Student: The target is V-type ATP synthase subunit F from Persephonella: MRIVVFGNEDETAGFSLAGVDTVEVDQKSFVQKFQEIYEREDVGIIVITDRFFDLFQKNFYEKMRKKAVPAVIFIPSFDGIHMKKSLKEFVADVIGIKI

The starting binder is a nanobody: QVQLQESGGGLVQAGGSLTLSCAVSGLPFGNYSAGWFRQAPGKEREFVAAIIVIVGRTYYTDSVKGRFTISRDNAKNTVFLQMNSLKPEDTAVYYCAAAPFGIVGDSSDEDEYDYWGQGTQVTVSS

Where do they meet?

Tutor: The structures and effects on binding here are all computed, presumably sensible estimates rather than measurements. Numbering runs sequentially along each chain, without an antibody scheme.

The target offers a hydrophobic patch: Phe53, Phe56 and Tyr61 in helices, and Val72, Ile73 and Phe74 on a strand. The binder covers it with Asn31 from CDR1, Ile52, Ile54 and Val55 from CDR2, and Phe101 and Val104 from CDR3. Target Asp54, Gln57 and Arg65 provide polar contacts.

Student: What happens with p.Ile103Phe and p.Val104Ser in CDR3?

Tutor: This variant ranks higher and becomes the parent sequence, the base for further mutations. Phe103 keeps the backbone hydrogen bond to target Gln57. Ser104 gives up valine's packing against Gln57, still touches target Tyr61, and hydrogen bonds to target Glu62. A hydroxyl may suit this polar edge, though either mutation could be responsible.

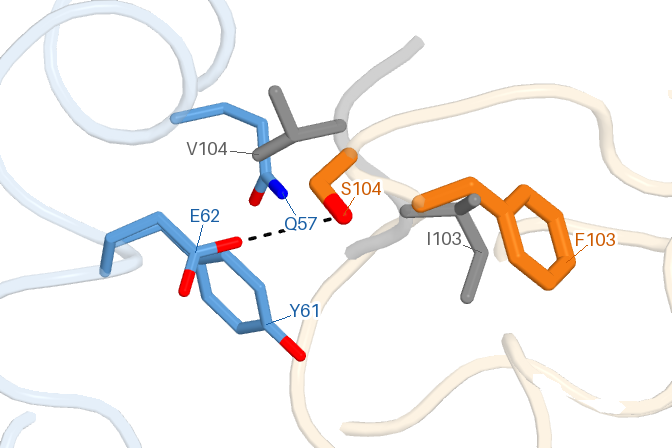
Mutations p.Ile103Phe and p.Val104Ser, with old side chains gray, new ones orange, and target Gln57, Tyr61 and Glu62 blue. The close-ups each come from a single predicted structure, whose polar contacts are dashed; a bond that most other predictions lack is treated as absent in the text.

Student: And p.Ile54Val with p.Gly102Pro?

Tutor: A large predicted loss, with no reliable placement of the binder. Ile54 lies against target Phe53 and Phe74, and valine offers them one carbon fewer. Gly102 makes a backbone hydrogen bond to target Gln57, which proline's rigid ring could disturb.

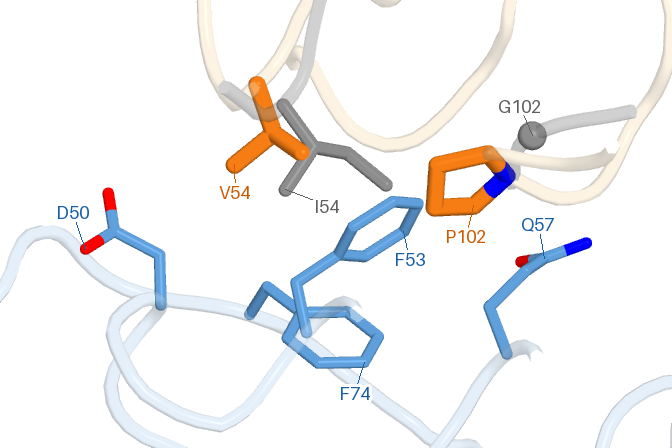
Mutations p.Ile54Val and p.Gly102Pro overlaid on the parent pose, near target Phe53, Gln57 and Phe74.

Student: What about p.Asn31Arg with p.Phe103Tyr?

Tutor: It ranks far lower, and its pose is uncertain. Asn31 touches target Ile73 and Phe74 and hydrogen bonds to the latter's backbone, a close fit that a long arginine probably cannot reproduce. The hydroxyl added at binder position 103, beside target Gln57, may also matter.

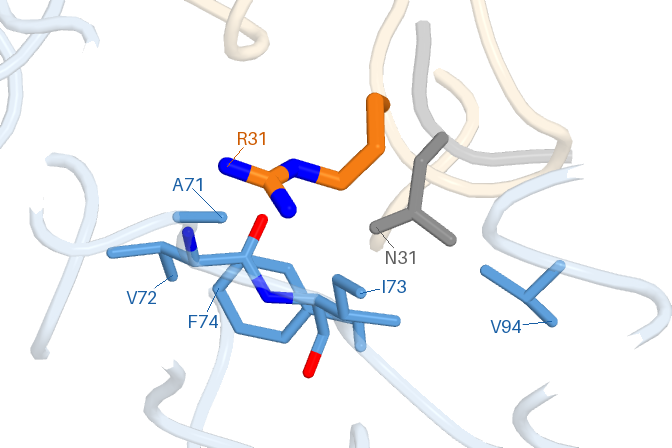
Mutation p.Asn31Arg overlaid on the parent pose, near target Ile73 and Phe74.

Student: How does p.Ile54Val fare alongside p.Arg57Lys?

Tutor: It comes out behind in the prediction, without a dependable pose. Valine may loosen the packing against target Phe53 and Phe74. Lysine keeps the charge but lacks the reach and forked tip of Arg57, which forms a salt bridge with target Asp54.

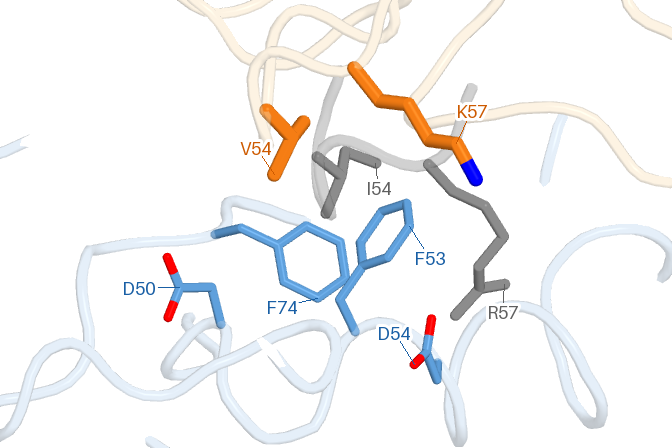
Mutations p.Ile54Val and p.Arg57Lys with target Phe53, Asp54 and Phe74.

Student: And p.Pro28Thr with p.Ile54Asn?

Tutor: They are predicted to destabilize the complex greatly, leaving its geometry unclear. In the parent sequence, CDR1's Pro28 rests against target Val94. Threonine could relax that loop, while asparagine puts a polar amide where target Phe53 and Phe74 probably prefer hydrocarbon.

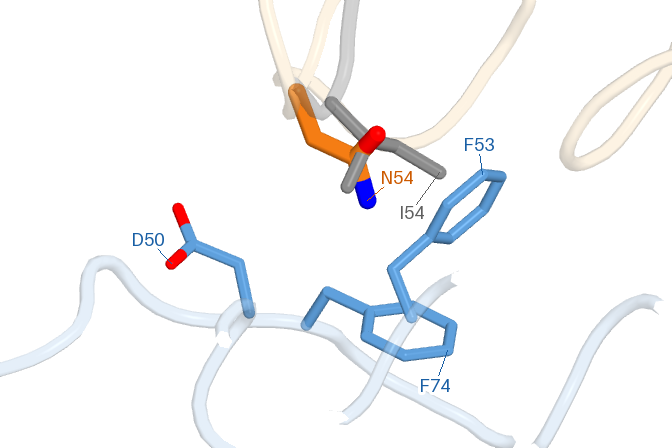
Mutation p.Ile54Asn overlaid on the parent pose, near target Asp50, Phe53 and Phe74.

Student: What do p.Pro28His and p.Asp114Gln do?

Tutor: The variant falls far behind in the prediction, with no trustworthy pose. Histidine replaces the compact ring touching target Val94, and glutamine removes the charge that pairs CDR3's Asp114 with target Arg65. Either could be costly.

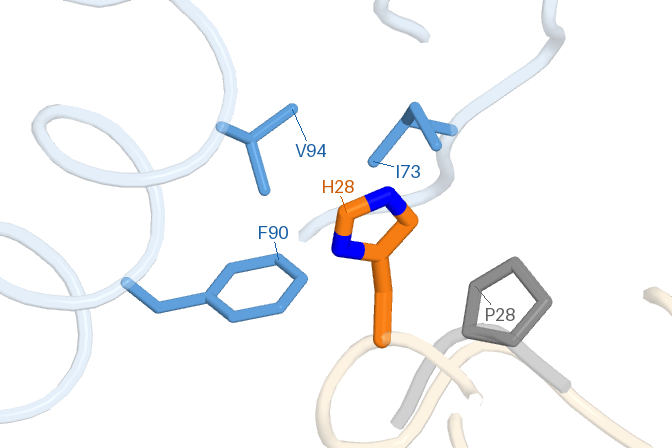
Mutation p.Pro28His with target Ile73, Phe90 and Val94.

Student: How about p.Val55Ile with p.Phe101Met?

Tutor: It ranks about level, so the parent sequence stays. Ile55 keeps touching target Phe53 and also reaches Asp50. Met101 retains target Phe56, Tyr61 and Val72 but loses Phe74, while binder Gly102 switches its hydrogen bond from target Gln57 to Tyr61. Position 101 apparently need not be aromatic.

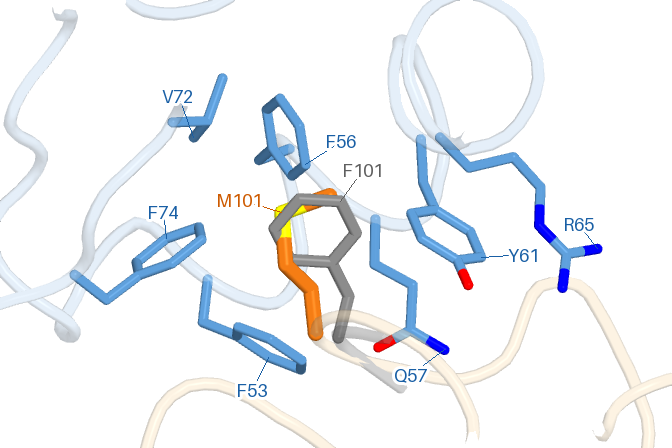
Mutation p.Phe101Met with target Phe56, Tyr61, Val72 and Phe74.

Student: And p.Phe29Ile with p.Phe101Ile?

Tutor: A large predicted gain, and both enter the parent sequence. In CDR1, Ile29 sheds phenylalanine's packing against target Asp93 and Val94 but keeps the backbone hydrogen bond to Val94. Ile101 retains target Phe56, Tyr61, Val72 and Phe74. Binder Gly102 trades target Gln57 for Tyr61, and binder Glu112 gains a salt bridge and a backbone hydrogen bond with target Arg65. A compact residue at 101 may let CDR3 settle better, but the mutations' effects cannot be separated.

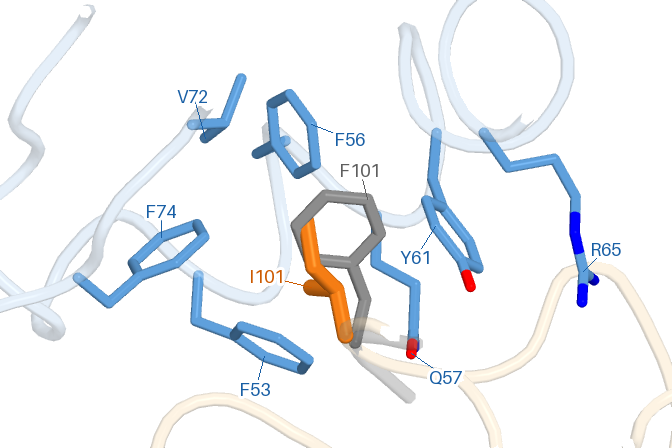
Mutation p.Phe101Ile with target Phe56, Tyr61, Arg65, Val72 and Phe74.

Student: What follows from p.Ile101Gly and p.Gly102Tyr?

Tutor: They are predicted to impair binding severely, and no clear pose emerges. Glycine removes the side chain nestled in the target's hydrophobic patch. Tyrosine adds bulk where the binder's backbone hydrogen bonds to target Tyr61, possibly crowding it.

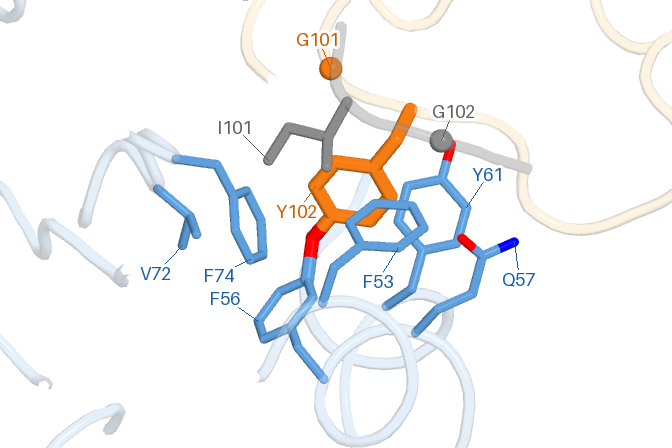
Mutations p.Ile101Gly and p.Gly102Tyr with target Phe56, Tyr61, Val72 and Phe74.

Student: What if p.Gly102Tyr comes with p.Glu112Gly?

Tutor: That also ranks far lower and cannot be placed reliably, even with Ile101 intact. Tyrosine may obstruct the approach to target Tyr61, and glycine cannot supply Glu112's salt bridge to target Arg65.

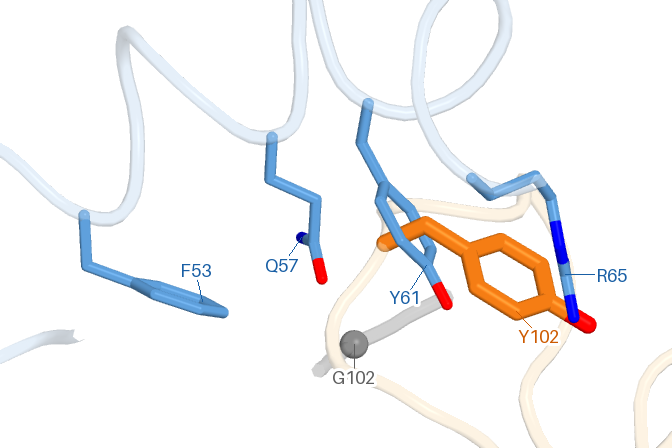
Mutation p.Gly102Tyr overlaid on the parent pose, near target Gln57, Tyr61 and Arg65.

Student: And p.Ala99Val alone?

Tutor: It comes out ahead in the prediction and is carried forward. Both alanine and valine only graze target Tyr61 and Arg65 from this CDR3 position, so the contacts do not explain the gain.

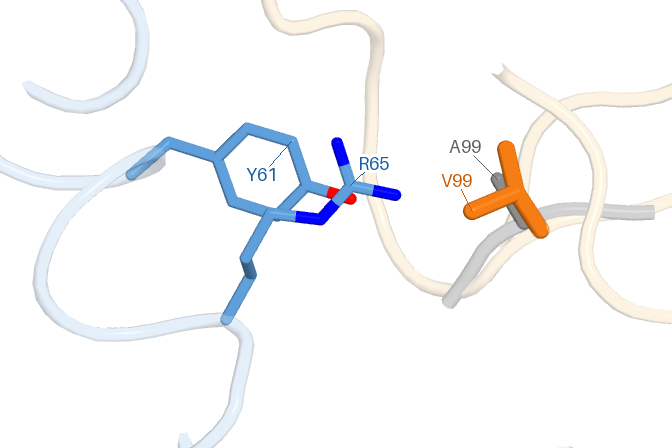
Mutation p.Ala99Val with target Tyr61 and Arg65.

Student: What does p.Phe103Leu do?

Tutor: It is predicted to impair binding. The backbone hydrogen bond to target Gln57 survives and binder Ser104 gains packing against target Tyr61, but binder Glu112 loses its salt bridge to target Arg65. The aromatic ring may help indirectly by shaping CDR3.

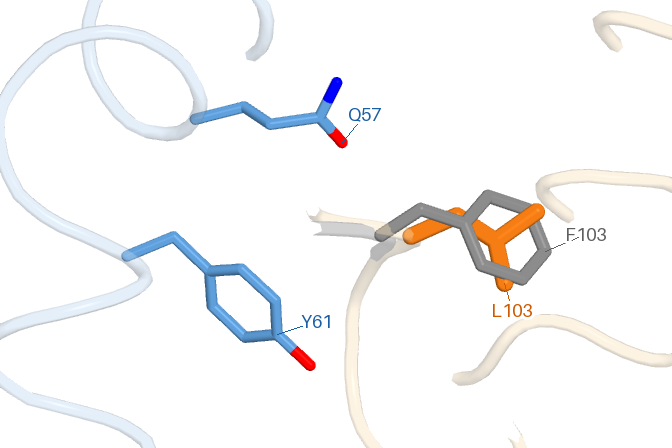
Mutation p.Phe103Leu with target Gln57 and Tyr61.

Student: How about p.Arg57His with p.Ile101Met?

Tutor: The predicted loss is large, and the pose doubtful. Histidine, shorter and mostly neutral, is unlikely to keep the salt bridge to target Asp54. Methionine seemed tolerable in place of phenylalanine, but may fit target Phe56, Tyr61 and Val72 less well than isoleucine.

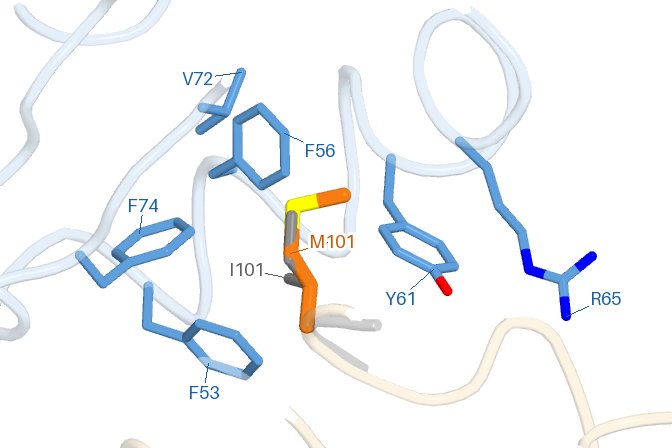
Mutation p.Ile101Met with target Phe56, Tyr61 and Val72.

Student: And p.Ile54Leu with p.Ser104Leu?

Tutor: This variant ranks much lower, with no convincing arrangement. Leucine branches differently from Ile54, which could spoil the fit against target Phe53 and Phe74. In this parent sequence, Ser104 hydrogen bonds to target Arg65, something a leucine side chain cannot do.

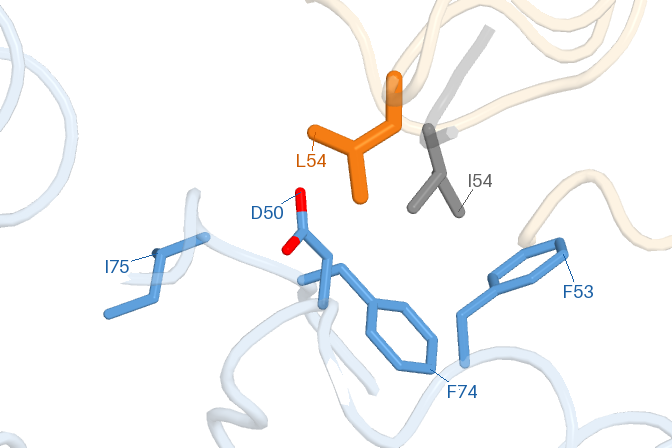
Mutation p.Ile54Leu with target Phe53 and Phe74.

Student: What happens with p.Arg57Thr and p.Glu112Ile?

Tutor: They are predicted to destabilize the complex sharply. The salt bridges to target Asp54 and Arg65 vanish and the binder sits differently, with Thr57 just brushing target Phe90 and Ile112 finding no consistent partner. Those charge pairs may help set its orientation.

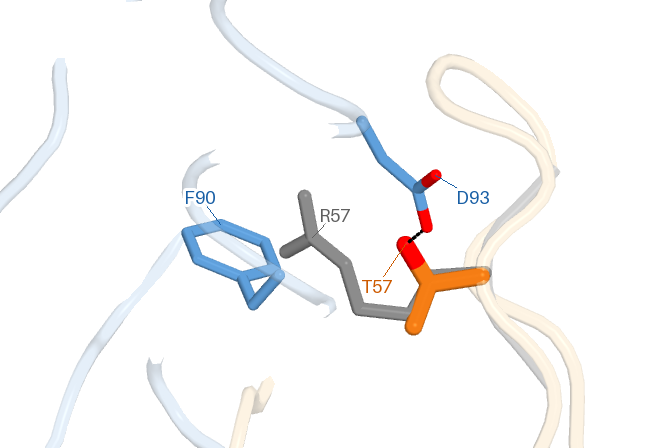
Mutation p.Arg57Thr near target Phe90 and Asp93, with the old binder overlaid on the new pose.

Student: And p.Ile52Leu with p.Gly102Tyr?

Tutor: Far behind in the prediction, with the pose unresolved. Leucine may alter Ile52's fit against target Phe53, and tyrosine may disrupt the backbone bond to target Tyr61. Every variant replacing Gly102 ranks far lower, although each carries a second mutation.

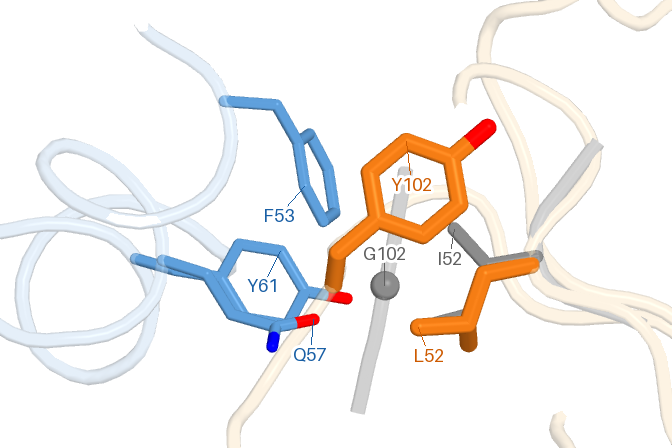
Mutations p.Ile52Leu and p.Gly102Tyr overlaid on the parent pose, near target Phe53, Gln57 and Tyr61.

Student: What about p.Pro28Trp?

Tutor: It brings a large predicted loss by itself, leaving no credible pose. Pro28 now lies against target Ile73. Tryptophan may be too bulky there, or CDR1 may need proline's rigidity, which would also fit the threonine and histidine variants.

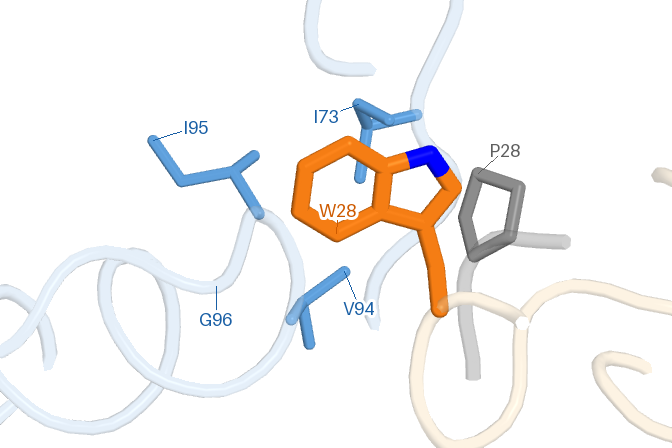
Mutation p.Pro28Trp with target Ile73 and Val94.

Student: Which design is best overall?

Tutor: The one carrying p.Phe29Ile, p.Ala99Val, p.Phe101Ile, p.Ile103Phe and p.Val104Ser, which ranks far higher than the start and has a confidently predicted interface: QVQLQESGGGLVQAGGSLTLSCAVSGLPIGNYSAGWFRQAPGKEREFVAAIIVIVGRTYYTDSVKGRFTISRDNAKNTVFLQMNSLKPEDTAVYYCAAVPIGFSGDSSDEDEYDYWGQGTQVTVSS

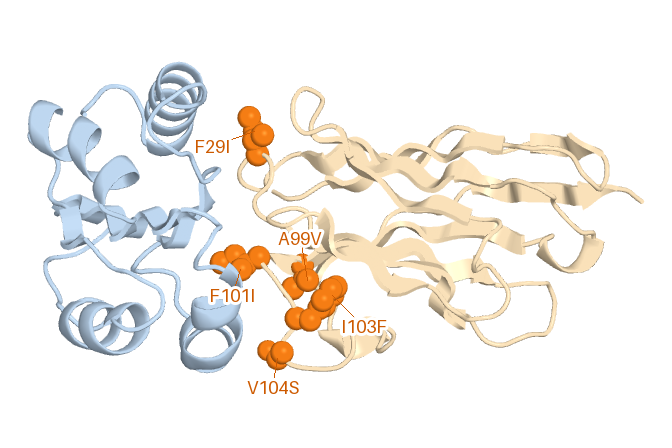
The final complex, with the target pale blue, the binder pale orange, and side chains differing from the start as orange spheres.

Student: So what does this target want from a binder?

Tutor: The predictions favor compact hydrophobic side chains on its aromatic patch: binder Ile52, Ile54 and Val55 around target Phe53, and binder Ile101 against target Phe56, Tyr61 and Val72. Along the target's strand, they favor a rigid Pro28 and a short, hydrogen-bonding Asn31 in the binder.

Around that core, they favor salt bridges from binder Arg57 to target Asp54 and from binder Glu112 to target Arg65, which the binder's small, polar Ser104 also reaches. CDR3 does best with Val99, Gly102 and an aromatic Phe103, its backbone bonding to target Gln57 and Tyr61.

They disfavor tryptophan at binder position 28 and leucine at 103. On the less certain evidence of paired mutations, they also argue against replacing Gly102, reshaping Ile54, stripping the side chain from 101, or removing the binder's salt-bridging charges.